Designing a nanobody against a DUF2312 domain-containing protein

The target is a DUF2312 domain-containing protein from Hyphomicrobiales, possibly just one domain of it. The site is a helical surface where exposed hydrophobic side chains lie among acidic ones.

Target sequence: MDKTTLLTLFTEARRRAEAGDLDIMAQYEIIRELEKQGLPSEKARAILARLIEAQDIDLAEMERLLDVMDQG

Starting nanobody: QVQLAESGGGLVQPGGSLRLSCSASGGISLFYTMGWYRQAPGKQRELVASISKYGDGDTNYADSVKGRFTISRDNVEKRVYLEMNNLKPEDTAVYYCNAQRPSKEYWGQGTQVTVSS

Folding the sequences together gives this model.
């Protein structure tokens, strides 16, 4: 796989990770508001856990692609 | 391979201040949590302070440094800092930057902090 293709894949993974950051921050705000009102938050926290896990997959892909590109 | 780099260590007198800095070769946006650990000779490595990327209230401090040390994250400069004030001889140690994502943990090589009267 040439470096142009690797860079494209890395850029796409980075864009997904940036979107995931926004989703995670928004989910924290939902949880804060529920708990401030004394409302149940366990479903919202389950969504957060899934978002964090999905984020880790994208970050792992970014690291893998950086390692491949460094190998030349 | 992601590498963490610490700077800012040194020799200070008791009551002095130092600012440690940590950066990462792939940037700090890769990590959910970053923080500082320290190890004095003959002792186990211990957490000093940690900070979450998302600001969920996960700023944690060892009891021995609360009120004296402050951890912060600067996304523009892509660094995590440890401001150490009112330093004491018992703060003497090698300080290690630590970074985590859910499936992997990374360590720096360490920077020496020596507090000597």
């Amino acid at each position: 796989m040439d470096k142009t293709t690797l860079l494209t894949l890395f850029t796409e993974a980075r864009r997904r990770a940036e979107a995931g950051d926004l989703d995670i921050m928004a989910q924290y705000e939902i949880i804060r508001e529920l708990e401030k009102q004394g409302l149940p938050s366990e479903k919202a926290r389950a969504i957060l856990a899934r978002l964090i896990e999905a984020q880790d997959i994208d970050l792992a892909e970014m690291e893998r692609l950086l390692d491949v590109m460094d190998q030349g | 391979q992601v590498q963490l780099a610490e700077s800012g260590g040194g020799l200070v007198q008791p009551g002095g201040s130092l600012r440690l800095s940590c950066s990462a070769s792939g940037g700090i946006s890769l990590f959910y949590t970053m923080g500082w650990y320290r190890q004095a000779p003959g002792k186990q490595r211990e957490l000093v302070a940690s900070i979450s990327k998302y600001g969920d209230g996960d700023t944690n401090y060892a009891d021995s440094v609360k009120g004296r040390f402050t951890i912060s994250r600067d996304n523009v400069e892509k660094r995590v800092y440890l401001e150490m004030n009112n330093l004491k001889p018992e703060d003497t140690a090698v300080y290690y930057c630590n970074a985590q994502r859910p499936s992997k943990e990374y360590w720096g090589q360490g920077t020496q902090v020596t507090v000597s009267s």

Numbering runs sequentially along each chain, not by an antibody scheme. All structures and changes in binding here come from computation, not experiment.

In the starting model, the nanobody's CDR3 covers the target's acidic D56 and E63, with R101 salt-bridging both and P102 resting against target I52 and D56. From CDR2, K53 and Y54 reach target D21, and the tyrosine lies across the hydrophobic patch beside it. CDR1 contributes L30 and Y32. Each trial mutates the incumbent, the best design so far, and mutations carry forward only when the variant replaces it.

Trial 1 combines L30→I in CDR1 with K53→R in CDR2 and is predicted to bind worse. L30 leans on target M62, and K53 forms a salt bridge with target D21. Both mutations keep the chemical class, so shape may matter, but the variant cannot be placed reliably and neither can be singled out.

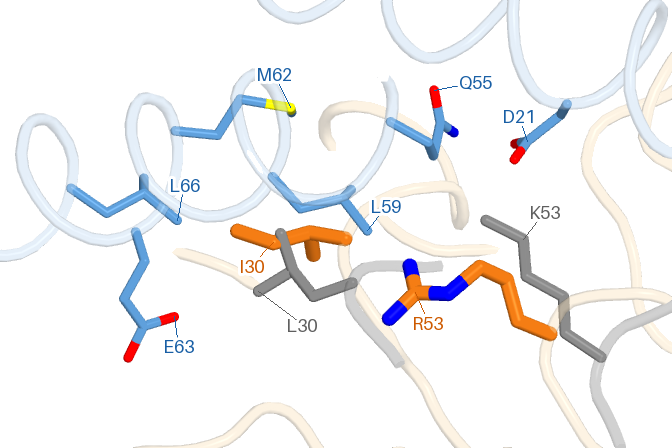
L30→I and K53→R near target D21 and M62, with old side chains gray, new ones orange and target residues blue. Dashes in these pictures mark polar contacts in a single prediction; the text goes by what most predictions agree on, which may be fewer bonds.

Trial 2, Y54→N in CDR2 with S103→T in CDR3, comes out behind in the prediction. Y54 hydrogen-bonds to target D21 and covers target I24, M25 and Y28, while S103 hydrogen-bonds to target D56. The new pose is uncertain, but asparagine offers far less hydrophobic surface, and threonine's extra methyl could also interfere.

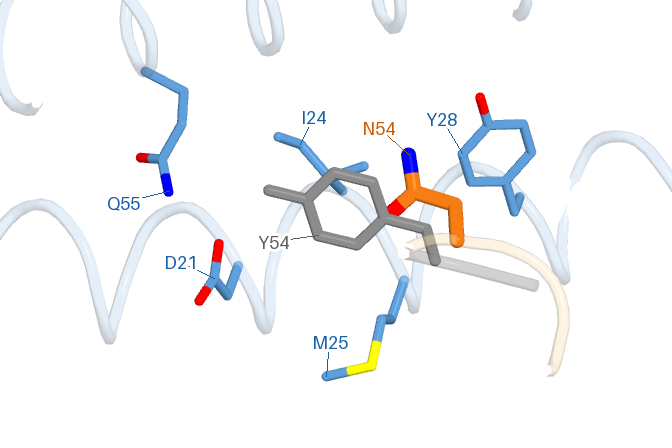
Y54→N on the earlier pose, beside target D21, I24, M25 and Y28.

In trial 3, S29→L in CDR1 and P102→T in CDR3 are together predicted to be deleterious. S29 only grazes target L59, whereas P102 sits against target I52 and D56. Replacing proline may cost both packing and loop rigidity, though there is no dependable pose to check this against.

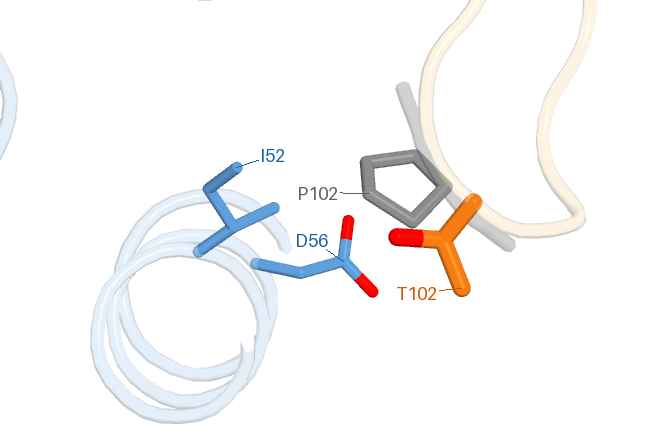
P102→T on the earlier pose, with target I52 and D56.

Trial 4 makes S29→R alone, and the modelled interface deteriorates. The serine's glancing contact with target L59 does not explain this, and the arginine variant has no trustworthy placement. A bulky side chain may be unwelcome here, which would also fit the leucine result.

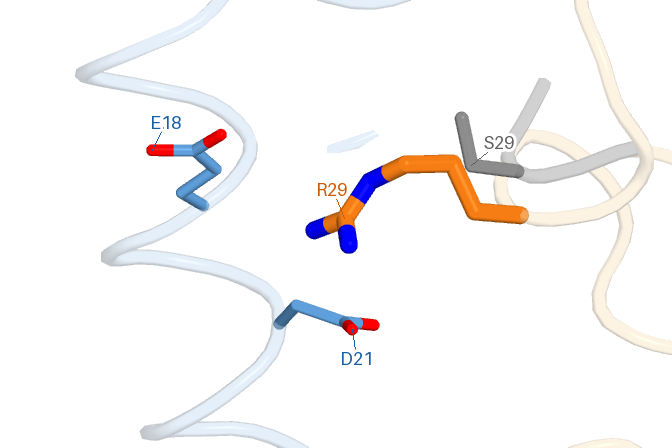
S29→R with target E18 and D21.

Trial 5 pairs Y32→H in CDR1 with D56→G in the nanobody's CDR2, and the modelled interface improves. Histidine keeps the tyrosine's contact with target I52 but hydrogen-bonds to target Q55 instead of Y28. The nanobody's D56 only brushes target R32, and glycine makes no persistent contact in this model. The smaller ring may fit better, or glycine may relax the loop while removing a negative charge near an acidic target. Both mutations enter the incumbent, their effects unseparated.

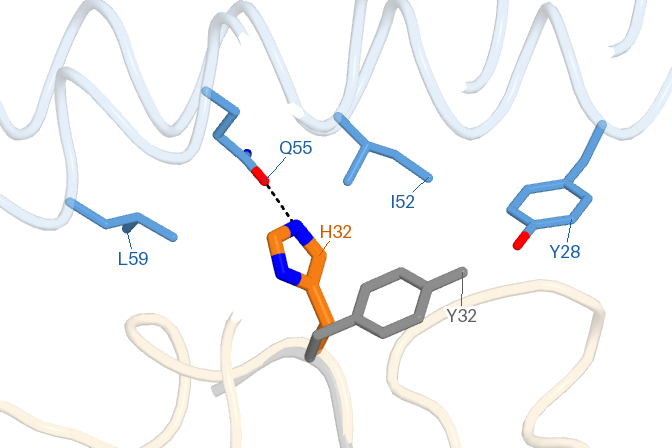
Y32→H among target Y28, I52, Q55 and L59.

With Y54→V and R101→Q, trial 6 is predicted to bind worse. In the incumbent, Y54 hydrogen-bonds to target Q55 as well as D21, and R101 pairs with target D56 and E63. Valine has no side-chain hydrogen bonds to offer and glutamine has no charge, so either could be responsible. The variant's pose is unresolved.

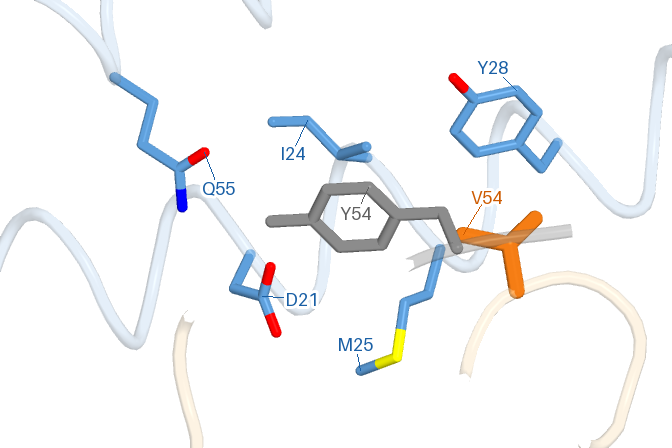
Y54→V with target D21, I24, M25, Y28 and Q55.

Trial 7 tests R101→W alone and comes out behind in the prediction. The model gives no reliable arrangement, but tryptophan cannot reproduce the salt bridges to target D56 and E63. Bulk is apparently a poor substitute for positive charge here.

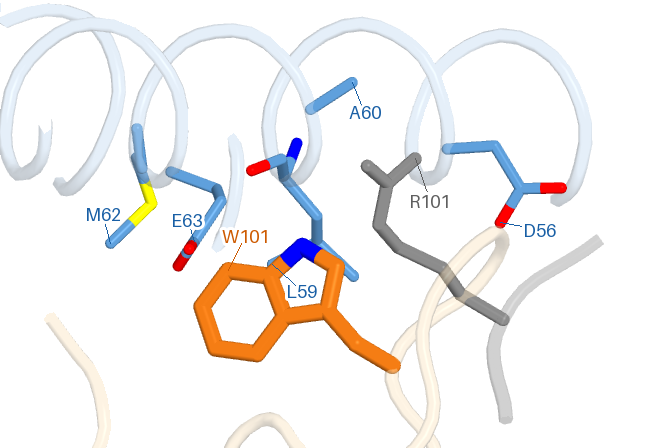
R101→W near target D56, L59, A60 and E63.

Trial 8, Y54→T with P102→S, is predicted to be deleterious. T54 has no lasting hold on the target, and S102 hydrogen-bonds to target E63 in place of the proline's packing against I52 and D56. The nanobody shifts, bringing its S29 and R73 to target D21, while its N-terminus loses target E63 and D67 and its H32 loses I52. The new contacts evidently do not make up for the old.

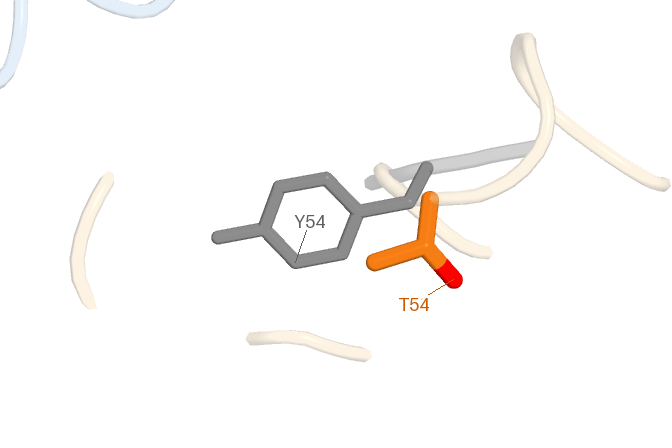
Y54→T, with the old nanobody laid onto the new pose.

Trial 9 reverses a charge with R101→E, and the modelled interface deteriorates sharply. No credible pose emerges, but in the old one the glutamate would face target D56 and E63. Repulsion replacing attraction would explain why this costs more than tryptophan does.

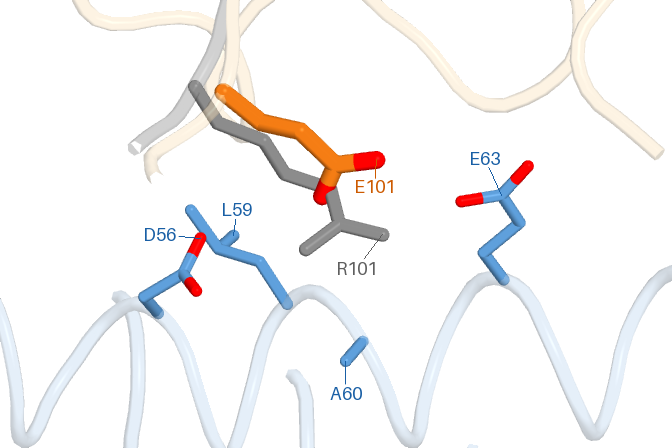
R101→E on the earlier pose, with target D56, L59, A60 and E63.

Trial 10 introduces S52→F in CDR2 and is predicted to bind far better. The serine has no stable partner, whereas the phenyl ring lies against target Y28 and I52. The nanobody's D58 also gains packing and a hydrogen bond with target Y28, and R101 settles against target D56. In exchange, Y54 leaves target Y28 and nanobody K104 loses its salt bridge to target E63. Burying more hydrophobic surface probably outweighs those losses, and F52 joins the incumbent.

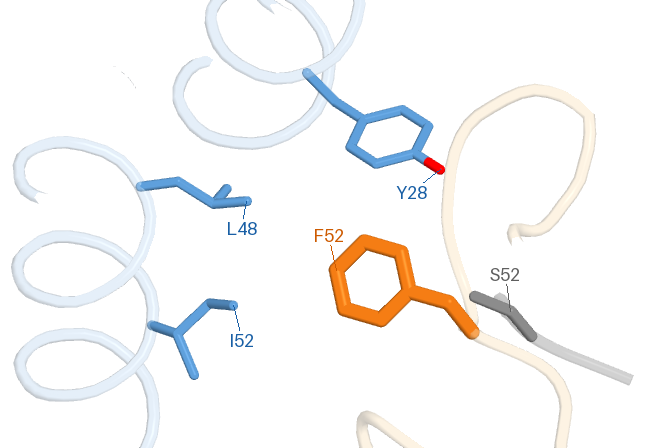
S52→F beside target Y28, L48 and I52.

Trial 11 changes CDR1 with L30→M and H32→D, and falls far behind in the prediction. Methionine contacts target L59 instead of M62, and aspartate gives up the histidine's contacts with target I52 and Q55. Nanobody F52 also loses target I52, although the K104 salt bridge returns. A carboxylate seems ill suited to this hydrophobic spot, but the methionine may share the blame.

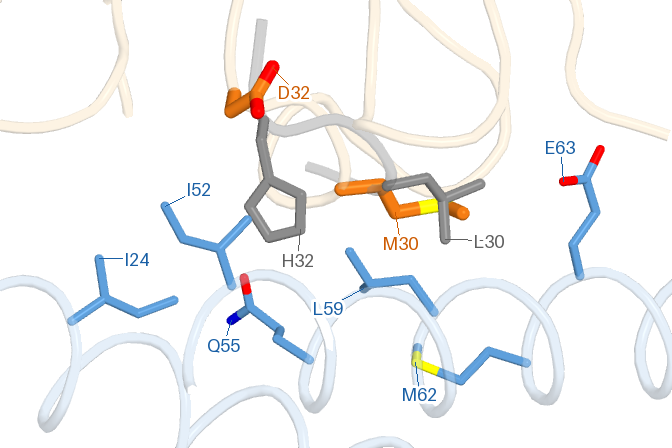
L30→M and H32→D with target I52, Q55, L59 and M62.

In trial 12, F52→N is predicted to be strongly deleterious. Asparagine holds neither target Y28 nor I52, and nanobody D58 stops packing against Y28. The contacts of Y54 with target Y28 and K104 with target E63 both return without rescuing the design. This nearly reverses trial 10 and supports the idea that the ring's packing is what counts.

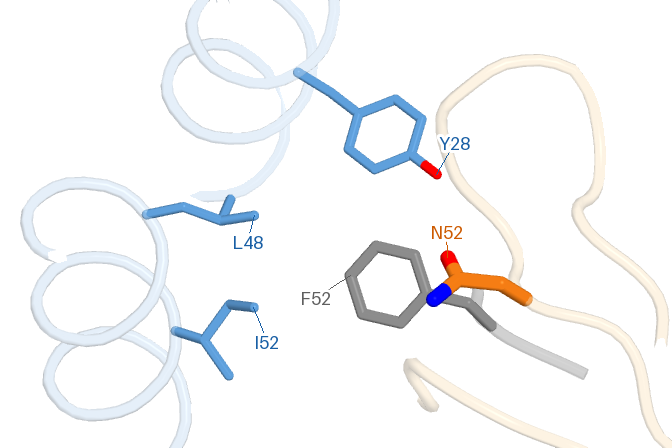
F52→N with target Y28, L48 and I52.

Trial 13, S29→D in CDR1 with D58→E in CDR2, comes out ahead in the prediction. Position 29 still only skims target L59, and E58 keeps the hydrogen bond to target Y28 without the aspartate's packing. These contacts do not account for the gain. The longer glutamate might benefit from target R32 and R45 nearby, but no salt bridge is seen. Both mutations are carried into the incumbent.

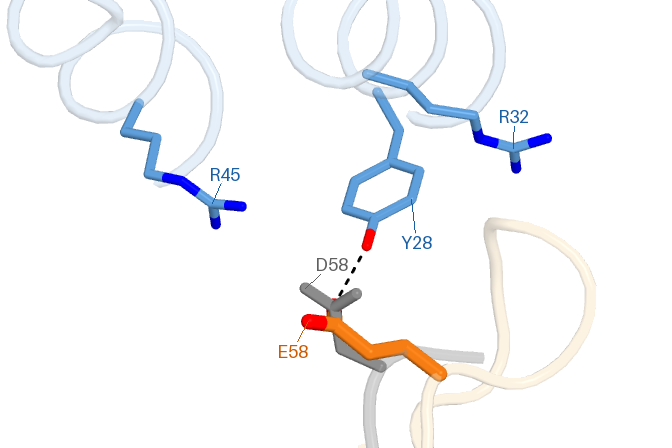
D58→E with target Y28, R32 and R45.

Trial 14 makes F52→D and Y54→Q, and the variant is predicted to bind much worse. Neither new residue keeps a regular contact, and the nanobody adopts a different pose. The rings they replace cover target Y28, I52, I24 and M25, so CDR2 has probably lost its hydrophobic anchorage.

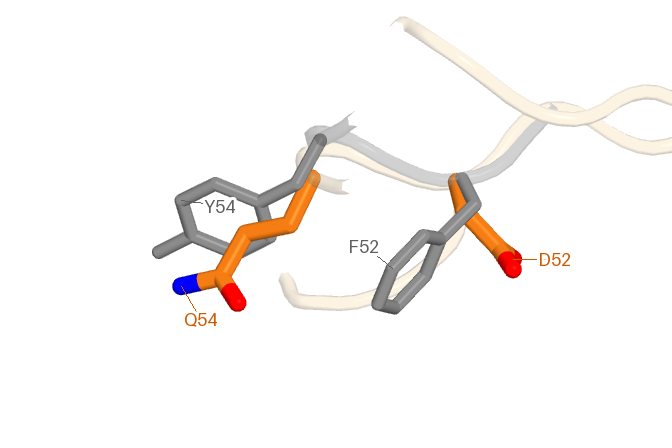
F52→D and Y54→Q, with the old nanobody laid onto the new pose.

With H32→N and P102→L in trial 15, the modelled interface deteriorates markedly. Asparagine only just reaches target I52, Q55 and L59, while leucine keeps the proline's contacts with target E53 and D56 but not I52. Nanobody F52 loses that isoleucine too, and hydrogen bonds disappear from Y54 to target D21 and from the S103 backbone to target D56. The pair seems to loosen the whole cluster around target I52.

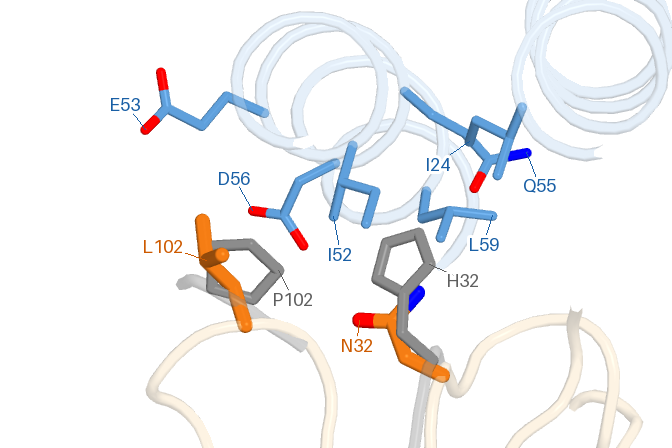
H32→N and P102→L around target I52, E53, Q55 and D56.

Trial 16 combines Y54→F with S103→W and is predicted to be highly deleterious. Phenylalanine still covers the hydrophobic patch, even reaching target Y28, but lacks the hydrogen bonds to target D21 and Q55. Tryptophan lies against target E53 and D56 without the serine's hydrogen bonds to D56. Elsewhere, nanobody F52 loses target I52, and E58 its bond to target Y28. Covering carboxylates while removing their polar partners is a likely cost at either position.

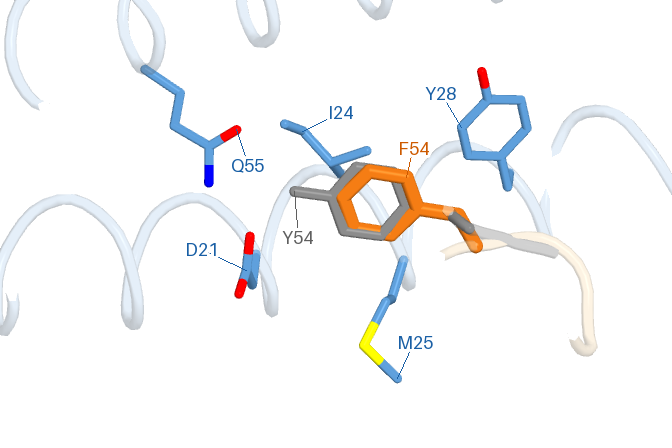
Y54→F beside target D21, I24, M25, Y28 and Q55.

Trial 17, F52→Y with R101→T, ends up far behind in the prediction. Tyrosine makes only marginal contact with target Y28 and none with I52. Threonine touches and hydrogen-bonds to target E63, but the arginine's salt bridges and its packing along target D56, L59 and A60 are gone. Nanobody H32 also loses target I52. Since other replacements of R101 fare poorly by themselves, the effect of the added hydroxyl at 52 stays unclear.

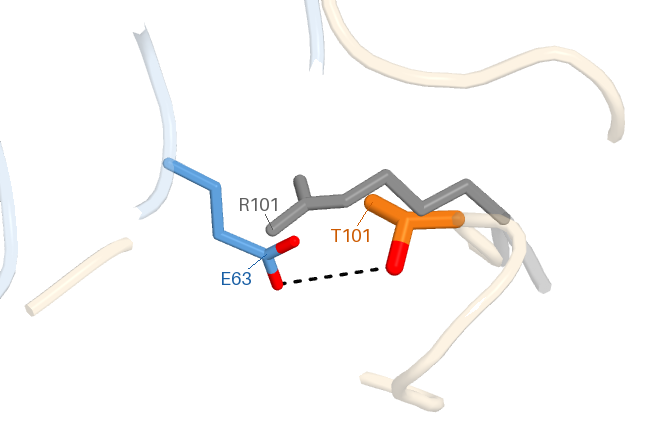
R101→T near target E63, with the old nanobody laid onto the new pose.

Trial 18 isolates Y54→Q, which is predicted to bind far worse. Glutamine keeps the hydrogen bonds to target D21 and Q55 and still touches I24 and M25, losing only the packing against D21. So small a change in contacts hardly explains so large a drop. Presumably the broad, rigid ring buries more surface and holds its polar group in place better than a flexible chain can.

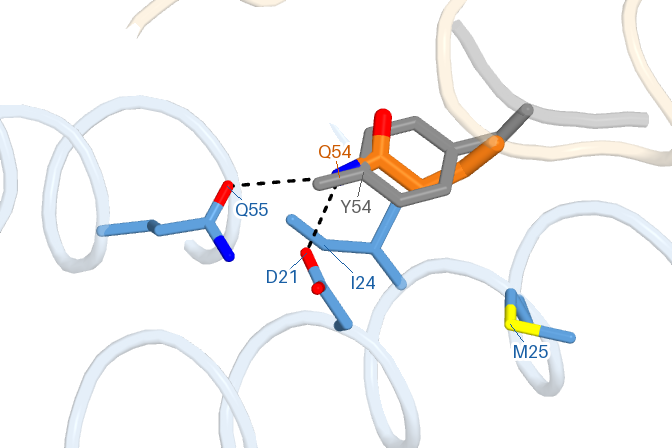
Y54→Q with target D21, I24, M25 and Q55.

The best design overall is that of trial 13, carrying S29→D, Y32→H, S52→F, D56→G and D58→E. It is predicted to bind far better than the starting nanobody, and its interface is modelled with confidence.

Final nanobody: QVQLAESGGGLVQPGGSLRLSCSASGGIDLFHTMGWYRQAPGKQRELVASIFKYGGGETNYADSVKGRFTISRDNVEKRVYLEMNNLKPEDTAVYYCNAQRPSKEYWGQGTQVTVSS

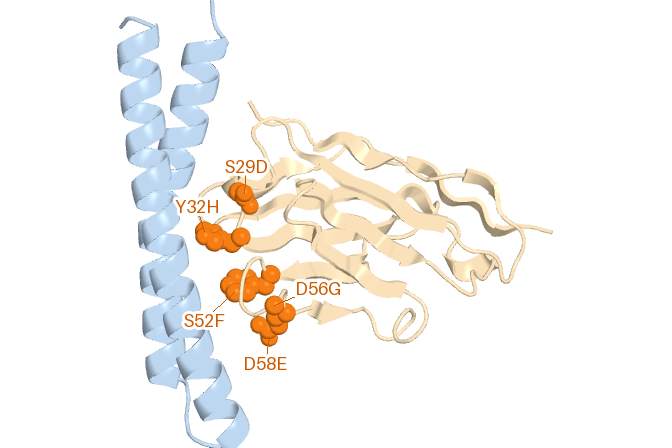
The final complex, with the target pale blue, the nanobody pale orange and side chains that differ from the start as orange spheres.

The predictions favor a nanobody that brings aromatic rings to the target's hydrophobic patches and a positive charge to its acidic stretch. The clearest evidence, from single mutations, supports phenylalanine at 52 against target Y28 and I52, tyrosine at 54 over target I24 and M25 with hydrogen bonds to D21 and Q55, and arginine at 101 between target D56 and E63. Paired mutations give more tentative support to nanobody H32 and P102 around target I52, a small hydrogen-bonding serine at 103, and L30, K53, G56, D29 and E58.

They disfavor small polar residues at nanobody position 52, loss of the ring at 54, neutral or especially acidic residues at 101, and bulk at 29. The K104 salt bridge appears expendable, whereas every variant seen to lose packing around target I52 is predicted to bind worse.